The binder covers a mixed surface on the Transport and Golgi organization protein 2 homolog from Strongyloididae. A nonpolar patch of phenylalanine, proline, leucine and isoleucine side chains lies among loops and helices that carry both positive and negative charges. The binder is a 66-residue minibinder that meets this surface with two helices, its strands and several loops.

Target sequence: MCVTFFYFSKSKDGGKYKLILINNRDEFLDRKTLSASWMDGVLCGRDLKDKARGTWLGVTSTVDGTFKLSNILSVTSKKEMNKLNAISRGEIVINYLKKDLPPQVYCNEIEKIINEYNGFTLITMEKKKGKDIECYLLSTKMSPNIKTIKYTEGIYGIGNSGLDESYKKVSKGKELFSKFINDKIKKDSFNLSEDDIINECLQILKDNQKCLPDPIMEKLLEYQPITPFSSLFIAPEPSIRYGTRTHTVIIVDNNDRVTFFETTAGNINSNLDDIKWIESKYTFQL

Starting design: MRRYLQLVPDEDGEIGPDGRRYRLRPVEATPQILVDFIDFLRGLEADTEEDRADAERRKEEVRRRR

Computed backbone of the complex, before any changes:
């Protein structure tokens, strides 16, 4: 049950930052995952269960200084609706990051074959040197039609329900993130350090309030709304061995410096009473 | 024993997004509740036959833990 919140702006309108994107990846604890690293010009965590070593969130910088970002979230459905012969979603993000295609063009190509996939929402971003960020989304669950959409500057929250509706926790997280952006990022009076920004974002991603009732979850659980999935942070649940495994914070400042911060639950195959969170931080200039 | 919250109909409860009234009640995490959670997550995460087989294995493990 993943969530992504992001803010982007034109260089001078958002104070010191062009992009702030934050993400939780929730997953089964025994699904092998590599912490974020540079590999083949792509910075991301990697899902080792997929032969392609796919990812859910990554960034790259091309030789000409073009920044690319992509994030994918599954869209929930009942298990009966799962397509048994679908193309795996695991390569969608990596393929965008490695290809020299604009985000709109890439999303339009995926759109042509959208029915060959199980449900997802795809976020693609590109920032060419000297240009503002362009952002395009495509979802298998959106109205009135499945169509690649350009997003304008603003504050957004995405979860596992497509683009038409939000889980209650996503609405809560967007409220918290919007308040942080409006009160502390857009206003120059605070001059927060980058570490302060990362810590504020982690506090949002670690919010454990249960956001109930949630009619989307209740319907998918056939009105058995007993769910640890109703909070932004899902404490690792020992009975089904599922929970929040990764927090990611990505920042692009007005000098085109990128910071990629990740913290990952370590030792997840051992006793869950003492989980060690492993931090990775990467910085590079576009 | 872990306890979860179940949303039950209750005319004195809070109005949900569907316009009906509900109250949250604590319940024990039974094997069937845990199976239902795994099936819910399967609808989210299963891409391959191996993912579906993993879901069946996890359900079997949960059923044995009594």
């Amino acid at each position: 049950m993943c969530v992504t919140f992001f803010y982007f702006s034109k260089s001078k309108d958002g104070g010191k930052y062009k992009l702030i994107l934050i993400n939780n990846r929730d997953e089964f604890l025994d699904r092998k995952t590599l912490s974020a690293s540079w590999m083949d010009g792509v910075l991301c965590g990697r899902d080792l269960k997929d032969k392609a070593r796919g990812t859910w969130l990554g960034v790259t910088s091309t030789v000409d200084g073009t920044f690319k970002l992509s994030n994918i979230l599954s869209v929930t459905s009942k298990k009966e609706m799962n397509k048994l012969n679908a193309i795996s979603r695991g390569e969608i993000v990596i393929n965008y990051l490695k290809k020299d295609l604009p985000p709109q063009v890439y999303c339009n190509e995926i759109e042509k074959i959208i029915n060959e996939y199980n449900g997802f929402t795809l976020i693609t971003m590109e920032k060419k040197k000297g240009k503002d960020i362009e952002c395009y989304l495509l979802s298998t669950k959106m109205s009135p039609n499945i169509k690649t959409i350009k997003y304008t500057e603003g504050i957004y929250g995405i979860g596992n329900s497509g683009l038409d509706e939000s889980y209650k926790k996503v609405s809560k997280g967007k409220e918290l993130f919007s308040k942080f952006i409006n009160d502390k990022i857009k206003k120059d009076s605070f001059n927060l350090s980058e570490d302060d920004i990362i810590n504020e974002c982690l506090q949002i991603l670690k919010d454990n309030q249960k956001c109930l009732p949630d009619p989307i979850m209740e319907k998918l659980l056939e009105y058995q709304p007993i769910t640890p999935f109703s909070s932004l942070f899902i404490a690792p649940e020992p009975s089904i061995r599922y929970g929040t495994r990764t927090h990611t914070v990505i920042i692009v400042d007005n000098n085109d410096r990128v910071t990629f911060f990740e913290t990952t639950a370590g030792n997840i195959n051992s006793n869950l009473d003492d989980i060690k969170w492993i931090e990775s931080k990467y910085t590079f200039q576009l | 024993m872990r306890r979860y919250l179940q949303l039950v109909p209750d005319e004195d409860g809070e109005i949900g997004p569907d316009g009906r009234r509900y109250r949250l009640r604590p319940v024990e995490a039974t094997p069937q509740i845990l199976v239902d959670f795994i099936d819910f997550l399967r609808g989210l995460e299963a891409d391959t036959e191996e993912d579906r087989a993993d879901a069946e294995r996890r359900k079997e493990e949960v059923r044995r833990r009594r």

None of these binders has been made or assayed, so every structure and binding effect described here is a prediction.

The first design carries p.Glu45Leu, in the binder's first helix, and ranks worse than the starting design. Glutamate hydrogen-bonds to target Tyr242, although it sits near the like charge of target Glu27. Leucine removes that repulsion and rests against Tyr242, while binder Phe40 loses its contact with target Leu220. A nonpolar side chain seems a poor trade here, and the mutation is dropped.

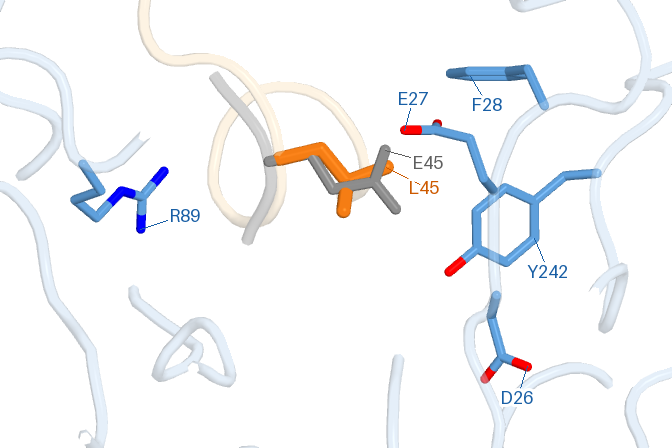
The p.Glu45Leu site, with the old side chain in gray, the new one in orange and target residues, including Glu27, Phe28 and Tyr242, in blue. In every panel, a dashed line is a polar contact in that particular model; the text goes by what most predictions agree on, which may be fewer bonds.

At the same position, p.Glu45Asp leaves the ranking about where it was. The shorter aspartate stays close to target Glu27 but loses the hydrogen bond to Tyr242. Taken with the leucine result, this suggests that polar or acidic character matters more than that particular bond. The binder keeps Glu45.

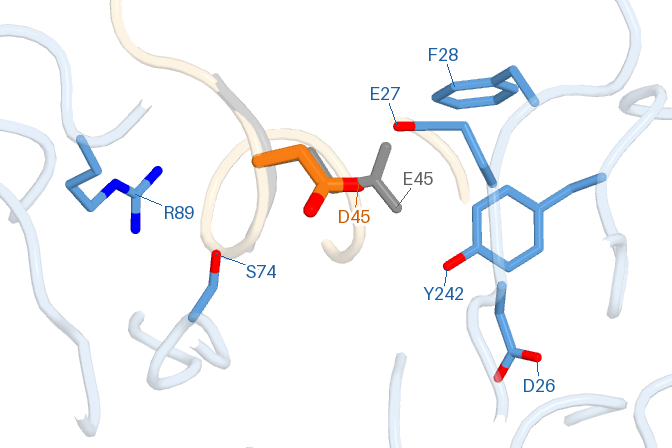
The p.Glu45Asp mutation beside target Glu27, Arg89 and Tyr242.

In the loop between the binder's helices, p.Asp47Gln is predicted to destabilize the complex severely. Aspartate forms a salt bridge with target Arg89 and hydrogen-bonds to its backbone and to target Ser88. The mutant cannot be placed reliably on the target, so its contacts are unknown. Neutral glutamine cannot supply the salt bridge, however, and its extra length may spoil the hydrogen bonds. Asp47 stays.

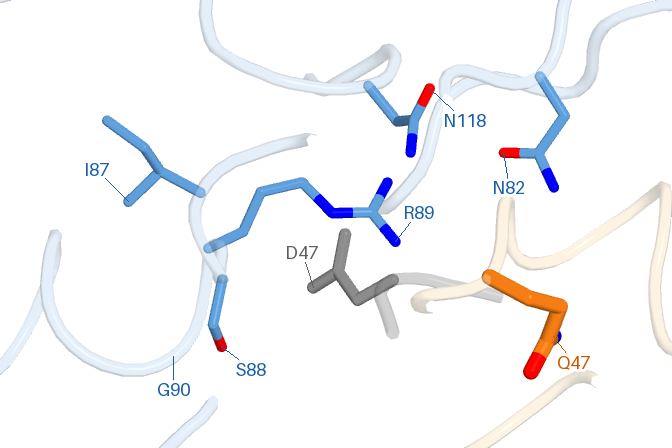
The p.Asp47Gln mutation with target Ser88, Arg89 and Asn118.

With p.Gly43Gln, in the first helix, the design ranks far worse. Glycine only grazes target Val75, Thr76, Ser77 and Lys79, and the glutamine version yields no trustworthy bound structure. Sparse contacts need not mean spare room: having no side chain probably lets glycine bring the helix close to the target. It is retained.

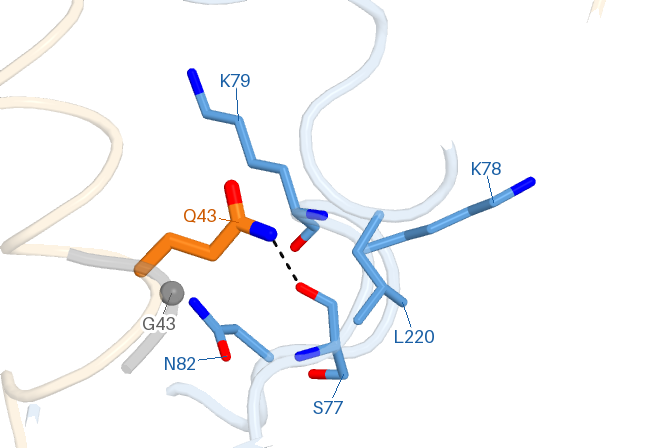
The p.Gly43Gln mutation near target Ser77, Lys79 and Asn82.

One residue along, p.Leu44Lys is predicted to destabilize the complex greatly. Leucine nestles against target Met1, Ser74, Thr76 and Asn160, while its backbone hydrogen-bonds to Ser74 and Arg89. The placement of the lysine mutant is too uncertain to interpret. A likely cost is forcing a charged group into a snug site without an acidic partner, and Leu44 is kept.

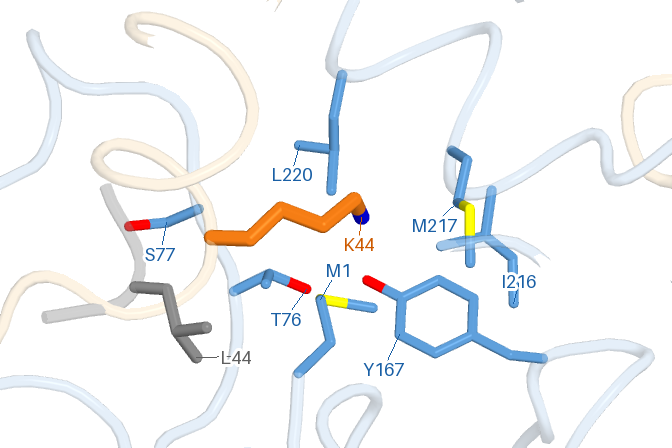
The p.Leu44Lys variant laid onto the earlier design's pose, with target Met1, Thr76 and Leu220.

Earlier in the same helix, p.Phe37Asn ranks about level with the starting design. Phenylalanine lies against target Pro228, Phe229 and Ile240, whereas asparagine reaches only Phe229. Binder Tyr4 also loses its hydrogen bond to target Glu237, and binder Phe40 its contact with target Thr76. The contacts do not explain why these losses cost so little. With nothing gained, Phe37 remains.

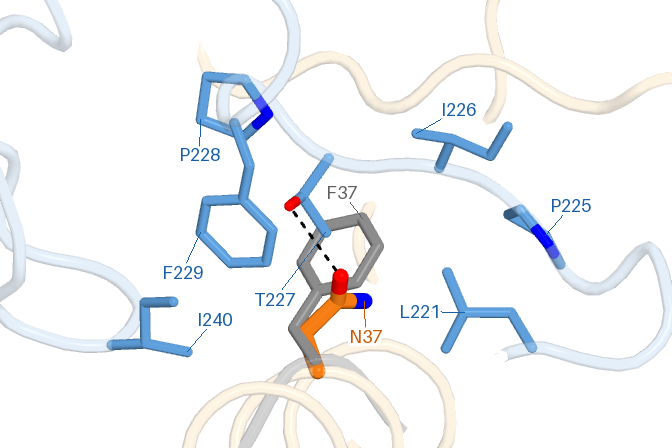
The p.Phe37Asn mutation facing target Pro228, Phe229 and Ile240.

On the binder's first strand, p.Leu7Ile makes no appreciable difference to the ranking. Leucine touches target Glu218, and isoleucine adds target Pro213. Meanwhile, binder Leu5 loses its packing against target Leu212 and its backbone hydrogen bond with target Ile226. The gain and losses may offset each other, and the mutation is not carried forward.

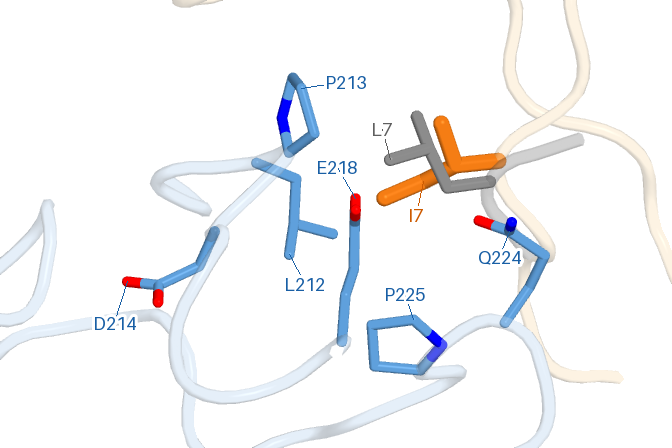
The p.Leu7Ile mutation alongside target Leu212, Pro213 and Glu218.

Back in the first helix, p.Leu41Phe ranks far worse. Leucine fits among the aromatic rings of target Phe28, Phe229 and Tyr242, and no dependable binding arrangement emerges with phenylalanine. Both side chains are hydrophobic, so the likely problem is a rigid ring too bulky for the pocket. The starting design remains the best design so far.

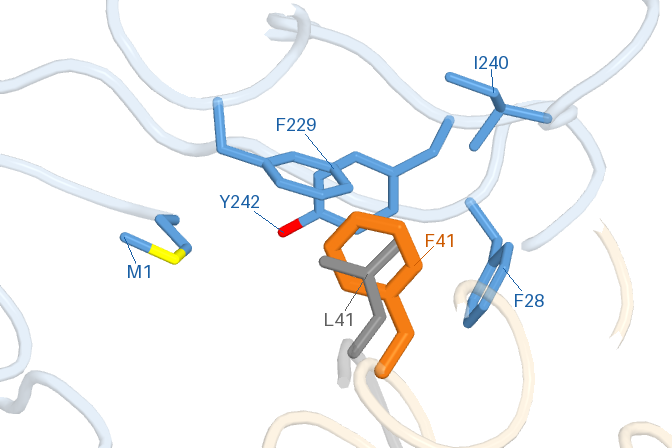
The p.Leu41Phe mutation among target Phe28, Phe229 and Tyr242.

At the neighboring helix position, p.Arg42Glu is predicted to stabilize the complex. Arginine lies against target Lys79, bringing positive charges together. Glutamate keeps the packing, replaces the repulsion with a salt bridge and gains a hydrogen bond from its backbone to target Asn82.

Nearby, the backbone of binder Glu45 now bonds to target Arg89. Binder Asp47 trades its hydrogen bond with target Ser88 for one with Asn118 and loses some packing, and the backbone bond between binder Leu5 and target Ile226 disappears. Amid these shifts, matching the charge of Lys79 is the most plausible source of the gain. This becomes the best design so far, and Glu42 is carried forward.

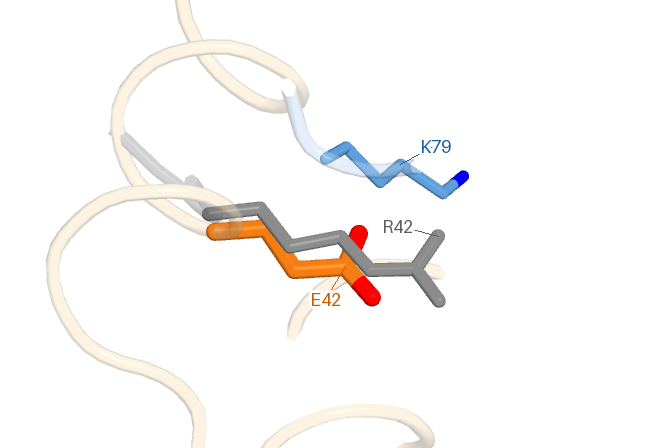
The p.Arg42Glu mutation next to target Lys79.

On this background, p.Leu7His in the first strand ranks about the same. Here leucine contacts target Pro213 and Glu218. Histidine keeps both, reaches target Tyr223 and hydrogen-bonds to Glu218. Polar groups must give up bonds to water to bond with each other, which may explain the lack of benefit. Leu7 is left in place.

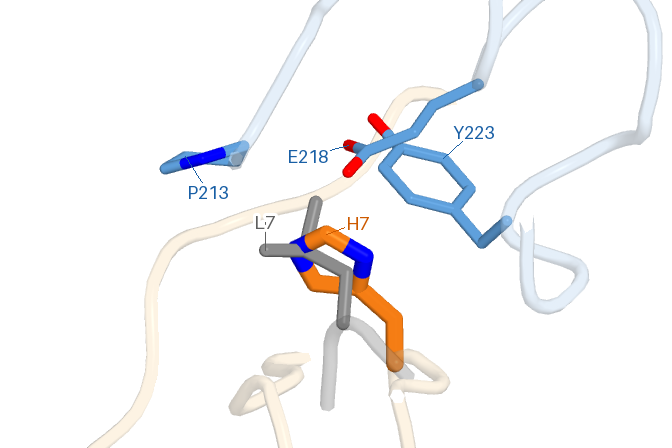
The p.Leu7His mutation with target Pro213, Glu218 and Tyr223.

Lengthening an acidic side chain in the first helix, p.Asp39Glu is predicted to leave stability essentially unchanged. Aspartate packs against target Lys79 and forms a salt bridge with it, while glutamate makes only glancing contact. That bridge may be dispensable because binder Glu42 also pairs with the lysine, or new contacts from binder Leu7 and Tyr22 to target Tyr223 may compensate. Asp39 stays.

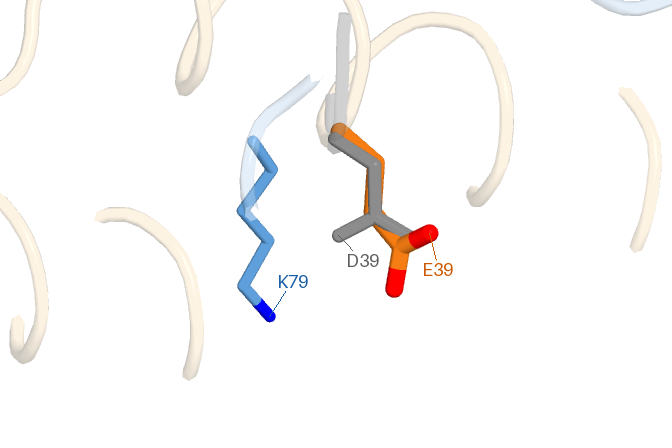
The p.Asp39Glu mutation and target Lys79.

A helical turn earlier, p.Asp36Asn ranks better than the best design so far. Both the aspartate in that design and the new asparagine merely brush target Leu221 and Gln224, so local contacts do not explain the result. Farther away, binder Gln6 gains a hydrogen bond to the backbone of target Tyr223, and binder Leu7 settles against that tyrosine. These shifts may help, as may removing a charge that has no positive partner on the target. Asn36 joins Glu42 in the new best design so far.

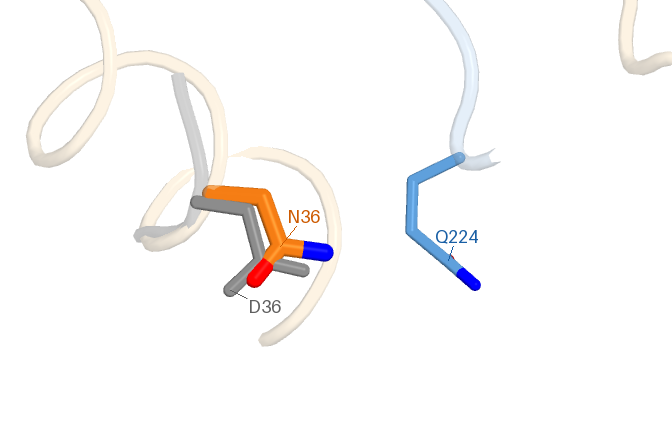
The p.Asp36Asn mutation beside target Gln224.

Adding a hydroxyl to the adjacent residue, p.Phe37Tyr is predicted to destabilize the complex. Tyrosine preserves phenylalanine's contacts with target Pro225, Pro228, Phe229 and Ile240 and adds a hydrogen bond to the Pro225 backbone. Binder Glu56 also gains a salt bridge with target Lys79. However, the hydrogen bonds from binder Gln6 to target Tyr223 and from binder Glu42 to target Asn82 are lost. Accommodating the larger side chain may shift the binder unfavorably, and the mutation is set aside.

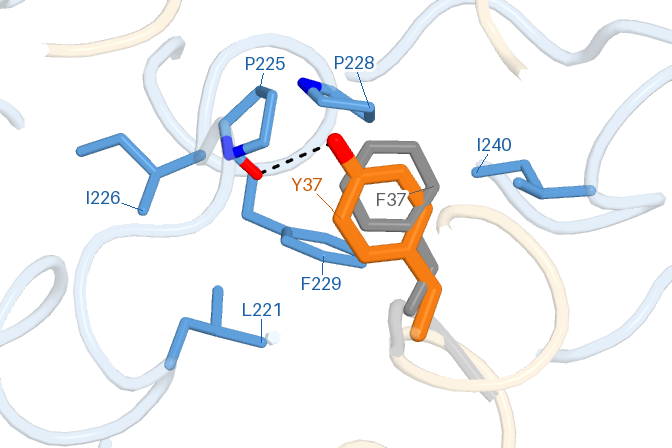
The p.Phe37Tyr mutation with target Pro225, Pro228, Phe229 and Ile240.

With p.Phe37Met at that same site, the design ranks on a par with the best design so far. Flexible methionine covers the same target residues as phenylalanine, and hydrogen bonds appear elsewhere, including one from binder Asn36 to target Gln224. Since asparagine is also tolerated in the starting design, this position seems to accept losing its ring more readily than enlarging it. Phe37 is retained.

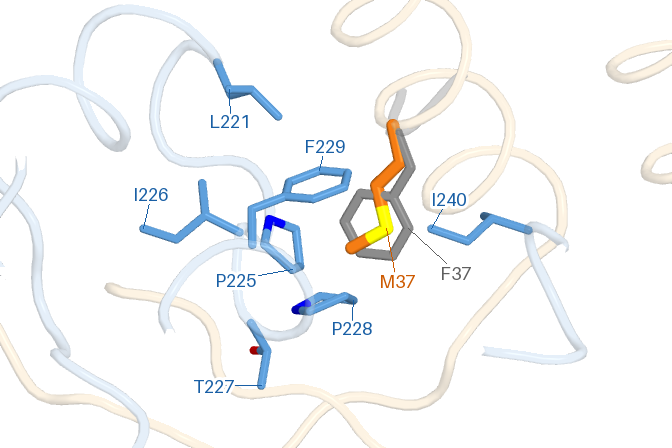
The p.Phe37Met mutation against target Pro225, Pro228, Phe229 and Ile240.

The best design overall combines p.Asp36Asn and p.Arg42Glu. It ranks far better than the starting design, and its interface is predicted with confidence.

Final design: MRRYLQLVPDEDGEIGPDGRRYRLRPVEATPQILVNFIDFLEGLEADTEEDRADAERRKEEVRRRR

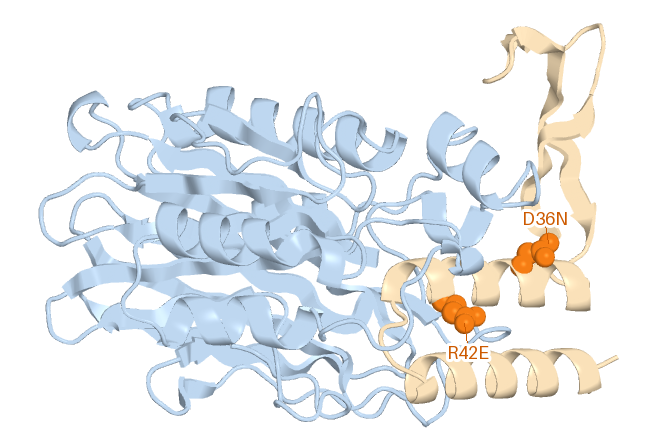
The whole final complex, with the target in pale blue, the binder in pale orange and the side chains that differ from the start as orange spheres.

For this target, the predictions favor a closely fitted first helix followed by an acidic loop. Binder Leu41 fills the aromatic pocket, Gly43 appears to allow a close approach, Leu44 sits against target Met1 and Thr76, and binder Asp47 pairs with target Arg89. Each was probed with only one substitution, but the results argue against extra bulk at 41 or 43, a positive charge at 44, and a longer, neutral side chain at 47.

Around that core, predicted binding benefits from an acid at binder position 42, facing target Lys79, and from a neutral amide at binder position 36. Position 45 does better with either acid than with leucine, and position 37 accepts phenylalanine, methionine or asparagine more readily than tyrosine. Positions 7 and 39 tolerate the mutations tried without gaining from them. Throughout, the predictions favor a suitable size and charge at each site over simply adding contacts.